Reading a minibinder interface, swap by swap

The target is an (S)-ureidoglycine aminohydrolase cupin domain-containing protein from Actinomycetes, possibly just one domain of it: MRKSQIDATEYEPFLEDGQQLGEVHWLRQSSGAEVVHLAGVWRISPEEAPESFEYPFETEETIHVLEGSVTIDVPGAEPLFLTEGDIASFTKGTVSTWTVQAPFRKFFVCS

The starting design is an 82-residue minibinder: QPYTLVDVAADVDEVLPPSARRVFRQILVSRVMKMLKDVEGEEQLEAADRIISNLAREFELTDREEREIAAILRRYVRSQLQ

Modelled complex:
């Protein structure tokens, strides 16, 4: 059983493609050969955010945008625009491109 | 040249199949940062081995994968002790 806050202050680096791409506050990190359960808040500042980045979904992932906005492009689909308050869900194996308008924060669950 | 956690992450990704990289990397980084906070000095080497042994079981790593990743983390820990 785990509890935290959307406004929590403990973050650690999110490392992707050989560099830091924002930070994560972890609520839960459970993993195994057959089961993954990750949850937390991901944030990225204007100083850290690239113009865009590729994000292949290695897990099912559901998000709730807490701050800022993002355009998510998936080949063969219309661009998806998300802003504060929006929720969305993505299927494992989806390859996407994210264009983030930082500062940006999302609550996420990966499984 | 300093050997950083970003370098560790990149080297570990090279050991793993592409489909396992992000989840393993993020959990490894979290456990290493907790170790650096909670454990001091050369005891970090044993703690690093324990982290990798546990992750090898959790992710069903091959013996080769476990050995290579353990070597990477020990290199990092030794670089921090200097």
């Amino acid at each position: 059983m785990r509890k935290s806050q959307i406004d929590a202050t403990e973050y650690e680096p999110f490392l992707e493609d050989g560099q830091q791409l924002g930070e994560v506050h972890w609520l839960r990190q459970s993993s195994g050969a057959e089961v993954v359960h990750l949850a937390g808040v991901w944030r990225i500042s204007p100083e850290e955010a690239p113009e865009s980045f590729e994000y292949p979904f290695e897990t099912e992932e559901t998000i709730h945008v807490l701050e800022g906005s993002v355009t998510i492009d998936v080949p063969g689909a219309e661009p998806l625009f998300l802003t504060e308050g929006d929720i969305a869900s993505f299927t494992k194996g989806t390859v996407s491109t994210w264009t983030v308008q930082a500062p940006f924060r999302k609550f996420f669950v990966c499984s | 040249q300093p050997y950083t956690l970003v370098d560790v992450a990149a080297d570990v990704d090279e050991v793993l199949p592409p489909s396992a990289r992000r989840v393993f990397r993020q959990i490894l980084v979290s456990r290493v940062m907790k170790m650096l906070k909670d454990v001091e000095g050369e005891e970090q080497l044993e703690a690093a081995d324990r982290i990798i042994s546990n992750l090898a079981r959790e992710f069903e790593l091959t013996d080769r994968e476990e050995r290579e990743i353990a070597a990477i983390l020990r290199r990092y820990v030794r670089s921090q002790l200097q």

The site is mostly strands, with a few loops. In the starting design, the binder's second helix runs across target residues E12 to E16, W26, Q29, V36, L38, Y55, P56 and E58. Its first helix meets target L15 and G18, and the end of its third reaches the target's S31 to A33 loop.

Every structure and binding outcome here comes from computation, and none has been measured. All swaps are in the binder, and each variant is built from and compared with the baseline, the best design so far.

1. Problem: For predicted binding to the target, is the V23I variant an upgrade or a downgrade? Solution: A downgrade. In the second helix, isoleucine still rests against target V36 and L38 but loses valine's backbone hydrogen bond to target E58. Binder R22 also loses its bond to the target's P56 backbone. The extra carbon may crowd this spot.

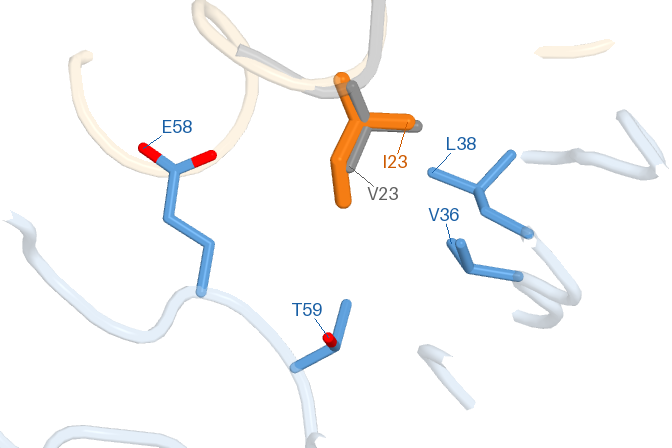
V23I beside target V36, L38, E58 and T59, with the old side chain gray, the new one orange and target residues blue. Only one of the repeated predictions is pictured each time, with dashes for its possible hydrogen bonds; the discussion ignores those that don't recur across predictions.

2. Problem: Does V23T with S30Y strengthen or weaken the modelled complex? Solution: It weakens it greatly. No reliable binding arrangement emerges. Threonine brings a hydroxyl to a nonpolar contact, while tyrosine replaces a small serine that hydrogen-bonds to target E12 and Q29. Either could be responsible.

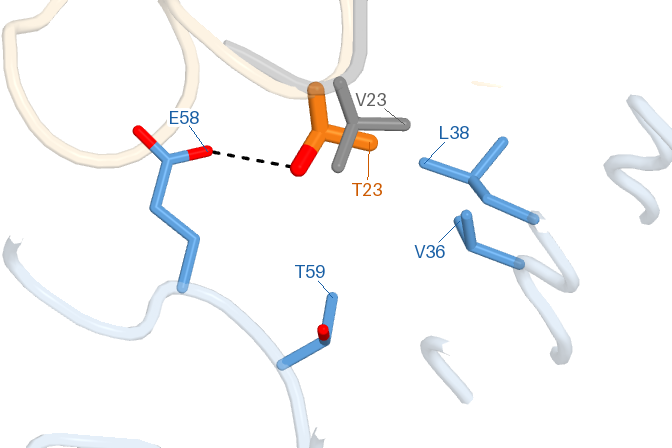
V23T with target V36, L38, E58 and T59.

3. Problem: Does V23A leave the predicted affinity intact? Solution: No, it actually increases. Alanine keeps only the contact with target V36, but neighboring binder R22 gains a hydrogen bond to target Y55. A smaller side chain may let the helix settle more favorably. V23A enters the baseline.

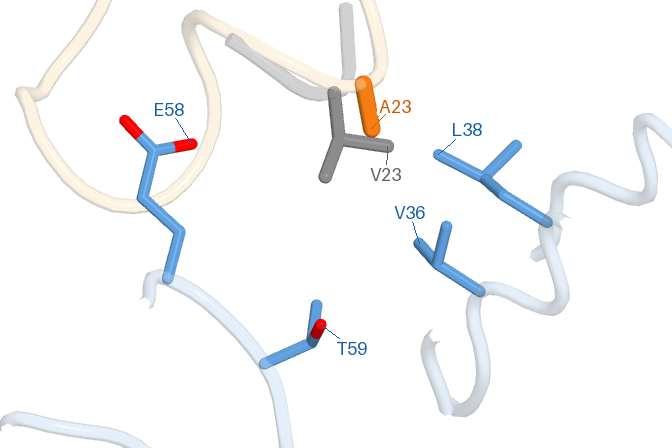
V23A with target V36, L38, E58 and T59.

4. Problem: Which direction does predicted binding move with V6Y and A9I? Solution: Sharply downward. Both original residues, in the first helix, lie against target L15. Tyrosine leaves it, touching target G18 and Q19, and isoleucine only grazes it. The larger pair seems to spoil a close nonpolar fit.

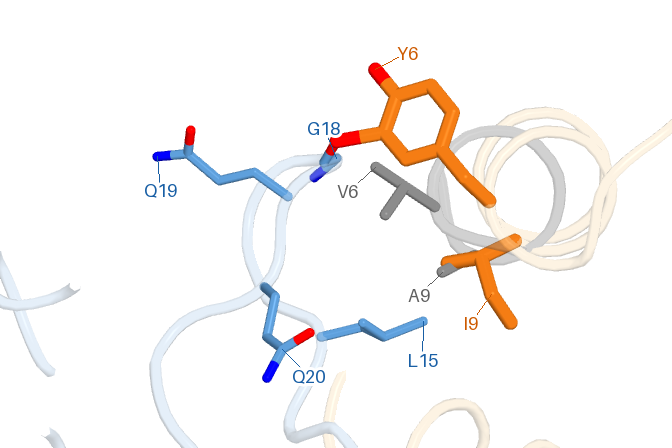
V6Y and A9I near target L15, G18, Q19 and Q20.

5. Problem: How does the variant with V6L and R22H fare against the baseline in the predictions? Solution: Far worse. It has no dependable placement on the target. Binder R22 normally forms a salt bridge with target E16 and hydrogen bonds to Y55 and the P56 backbone. Shorter, mostly neutral histidine is unlikely to replace these, though the larger leucine near target L15 may also contribute.

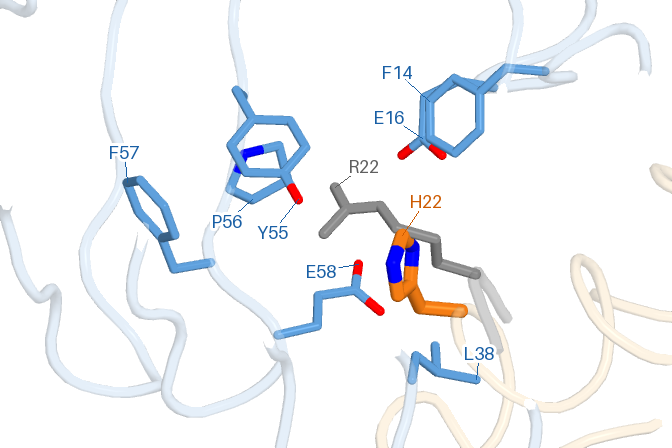
R22H among target F14, E16, Y55, P56 and E58.

6. Problem: Is the R22L variant predicted to be a stronger binder than the baseline? Solution: No, weaker. Leucine finds nonpolar partners in target F14 and L38 but gives up arginine's salt bridge and hydrogen bonds. Greasy contact apparently cannot make up for that polar network.

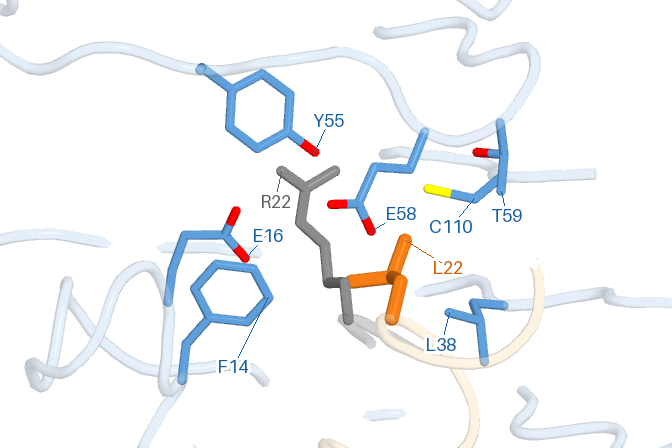
R22L among target F14, E16, L38, Y55 and E58.

7. Problem: Is R22Y a predicted upgrade or downgrade? Solution: A large downgrade. The binder's position on the target becomes uncertain, so no new contacts can be read. Tyrosine can hydrogen-bond, but it lacks the positive charge and flexibility that probably suit arginine to the space by target E16 and E58.

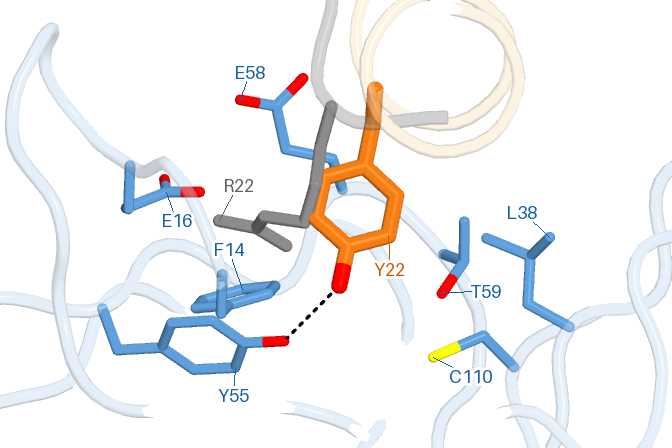
R22Y among target F14, E16, L38, Y55 and E58.

8. Problem: Do L5M and S30Y strengthen or weaken the computed complex? Solution: They weaken it. First-helix position 5 only brushes target L15 with either residue. Y30 leans on target E12, W26 and Q29 but forfeits serine's hydrogen bonds. Binder V29 takes over from M33 at target P13, and binder K37 gains a salt bridge to target E12. The lost hydrogen bonds may outweigh these gains, though S30Y is not tested alone.

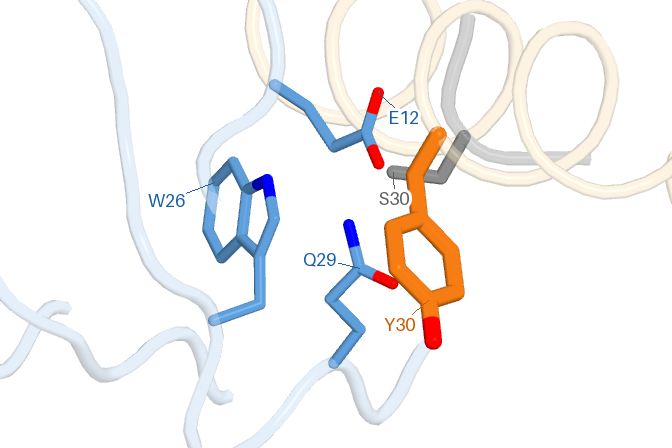
S30Y with target E12, W26 and Q29.

9. Problem: Do P18K and S19G leave the predicted affinity intact? Solution: No, it rises a great deal. Both sit in the loop before the second helix, where K18 has no lasting target contact and G19 just skims target E58. However, binder R21 gains a backbone hydrogen bond to target E58, and binder R25 now also presses against target E16. A more flexible loop may seat the helix better, and lysine may suit the acidic surroundings. Both swaps join the baseline.

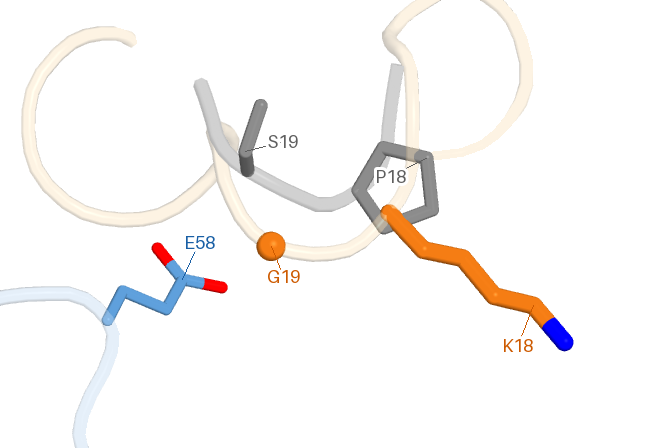
P18K and S19G near target E58.

10. Problem: Which direction does predicted binding move with T62S? Solution: Nowhere; it stays about flat. Neither residue at this loop position has a consistent target contact, so losing a methyl group probably matters little. The baseline keeps T62.

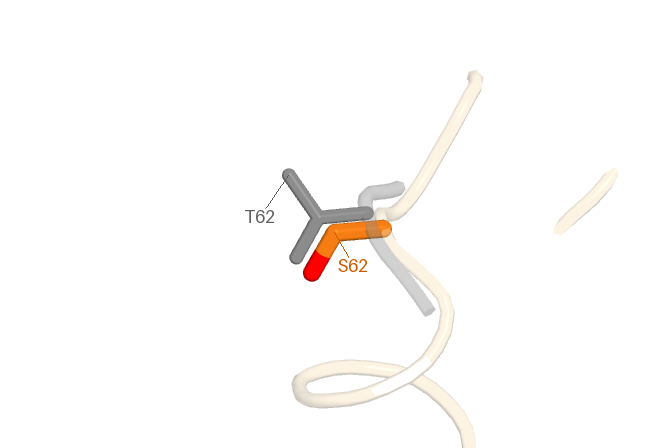
T62S, with no target residue close enough to draw.

11. Problem: How does the variant with M33L and L45F fare in the predictions? Solution: Better than the baseline. In the second helix, L33 keeps methionine's contact with target E12 but not P13. Position 45, in the third helix, stays clear of the target. The contacts do not explain the gain, although improved packing within the binder is possible. Both swaps are carried forward.

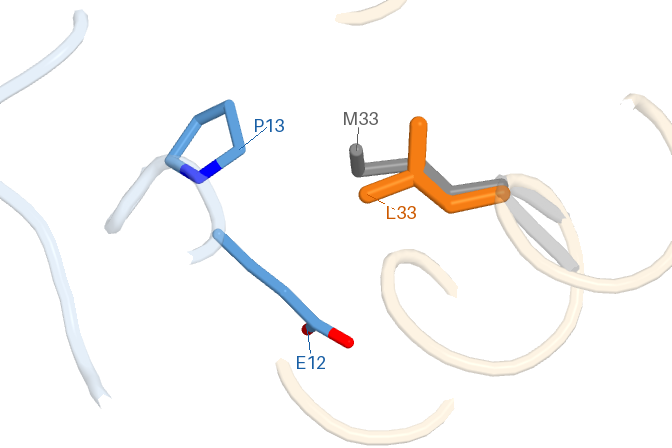
M33L with target E12 and P13.

12. Problem: Is the variant with R25A and F59L a stronger predicted binder than the baseline? Solution: No, much weaker. Alanine abandons arginine's salt bridge to target E16 and its packing and hydrogen bond with target L15. Binder R21 also loses its bond to target E58. At the end of the third helix, L59 still meets target S31, so R25A is the likelier cause.

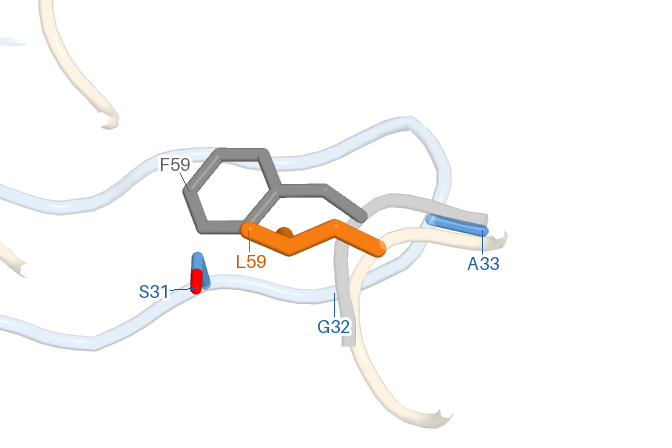
F59L beside target S31, G32 and A33.

13. Problem: For modelled binding, is A23I an upgrade or a downgrade? Solution: A large downgrade. Isoleucine adds contacts with target L38, E58 and T59, yet binder R22 loses its salt bridge to target E16, and binder I27 leaves target Q29. As with V23I, bulk here seems to disturb more valuable neighboring interactions.

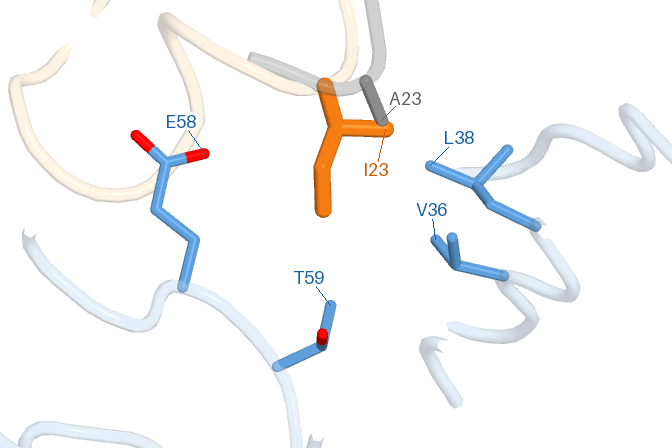
A23I with target V36, L38, E58 and T59.

14. Problem: Does R22D with I27L strengthen or weaken the predicted complex? Solution: It weakens it severely. Aspartate puts a negative charge close to target E16 and E58, replacing attraction with likely repulsion. Further along the helix, L27 keeps target Q29 but loses L38. Charge reversal is the main suspect, though the swaps are not separated.

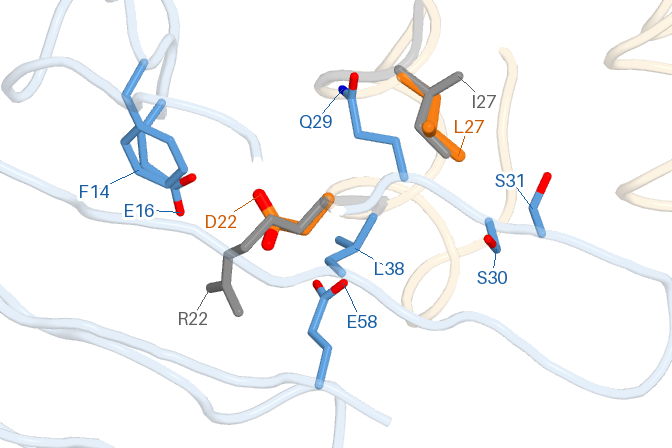
R22D and I27L with target E16, Q29, L38 and E58.

15. Problem: Do A23P and Q26Y leave the computed affinity intact? Solution: No, it drops steeply. Proline still touches target V36 but may distort the helix, and binder R21 and R22 both lose backbone bonds to target E58. Y26 stays against target F14 and W26, adding L38 and hydrogen bonds to E16 and Q29. It loses glutamine's bond to the target's L15 backbone, however, and binder I27 leaves target L38. Either swap could be costly.

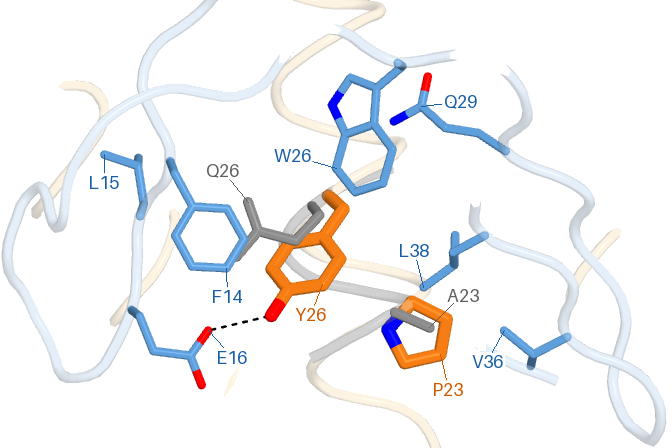
A23P and Q26Y with target F14, L15, E16, W26, V36 and L38.

16. Problem: Which direction does predicted binding move with A20F and A23M? Solution: Far downward. Loop position 20 remains on the fringe of target E58. Methionine reaches target L38 and T59 and gains a backbone bond to E58. Binder R22 gains target F14 but loses side-chain packing against E58, and binder I27 leaves target Q29. This resembles the apparent crowding with isoleucine, though phenylalanine may share the blame.

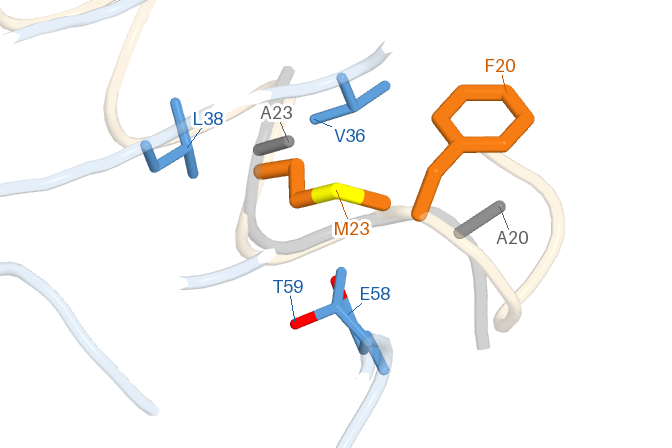
A20F and A23M with target V36, L38, E58 and T59.

17. Problem: How does the A20D variant fare against the baseline in the predictions? Solution: About equally. Like alanine, aspartate hardly reaches target E58, which may be why its negative charge is tolerated here. The baseline keeps A20.

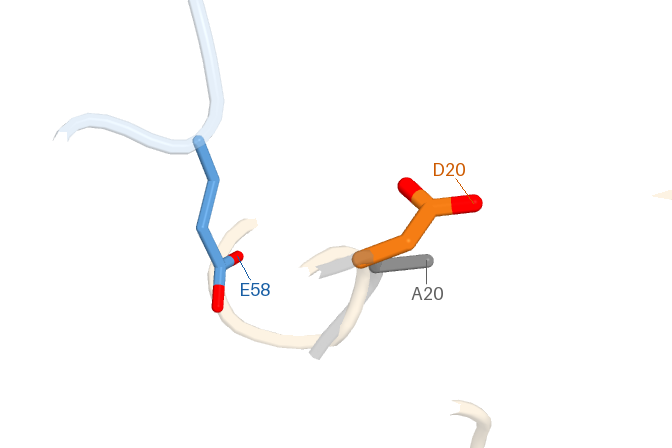
A20D near target E58.

18. Problem: Is the variant with R25L and I27N predicted to bind more strongly than the baseline? Solution: No, more weakly. Leucine loses arginine's hold on target L15 and E16, and binder V6 also slips off target L15. N27 trades nonpolar contact with target L38 for a hydrogen bond to the target's S30 backbone. Small gains by binder R22, Q26 and F59 evidently do not compensate.

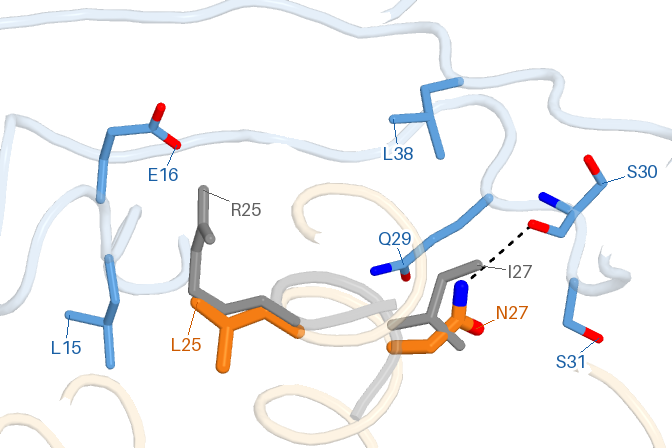
R25L and I27N with target L15, E16, Q29, S30 and L38.

The best design overall is variant 11, carrying P18K, S19G, V23A, M33L and L45F. It is predicted to bind far better than the start, with a confidently modelled interface: QPYTLVDVAADVDEVLPKGARRAFRQILVSRVLKMLKDVEGEEQFEAADRIISNLAREFELTDREEREIAAILRRYVRSQLQ

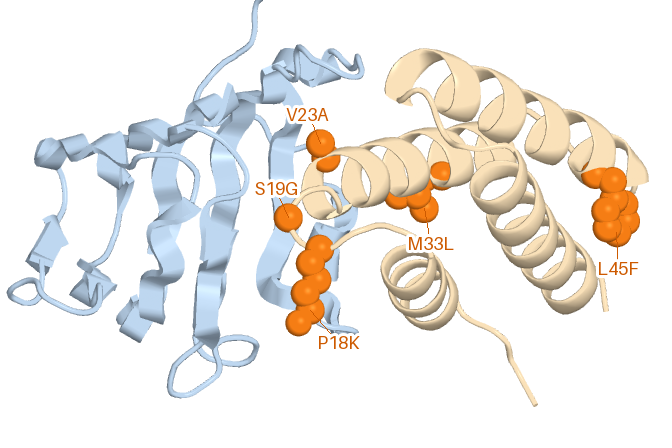
The whole final complex, with the target pale blue, the binder pale orange and side chains that differ from the start as orange spheres.

The predictions favor a binder whose second helix carries the interface. Arginine at 22 bridges target E16, Y55 and P56, and every variant replacing it fares worse. Arginine at 25 holds target L15 and E16, though its replacements are only tested in paired swaps. Position 23 does best with alanine against target V36.

With less certainty, the predictions favor keeping binder Q26 and S30 as hydrogen-bonding partners, I27 against target L38, and compact nonpolar V6 and A9 against target L15. They also favor the pairs K18 with G19 and L33 with F45, without showing which member matters. Binder E58, F59 and E60 maintain contact with the target's S31 to A33 loop, but their importance is not isolated.

The predictions argue against bulk at 23, a neutral or acidic residue at 22, and probably proline at 23 or tyrosine at 26 or 30. Extra contacts appear to be a poor trade when they disturb the arginines.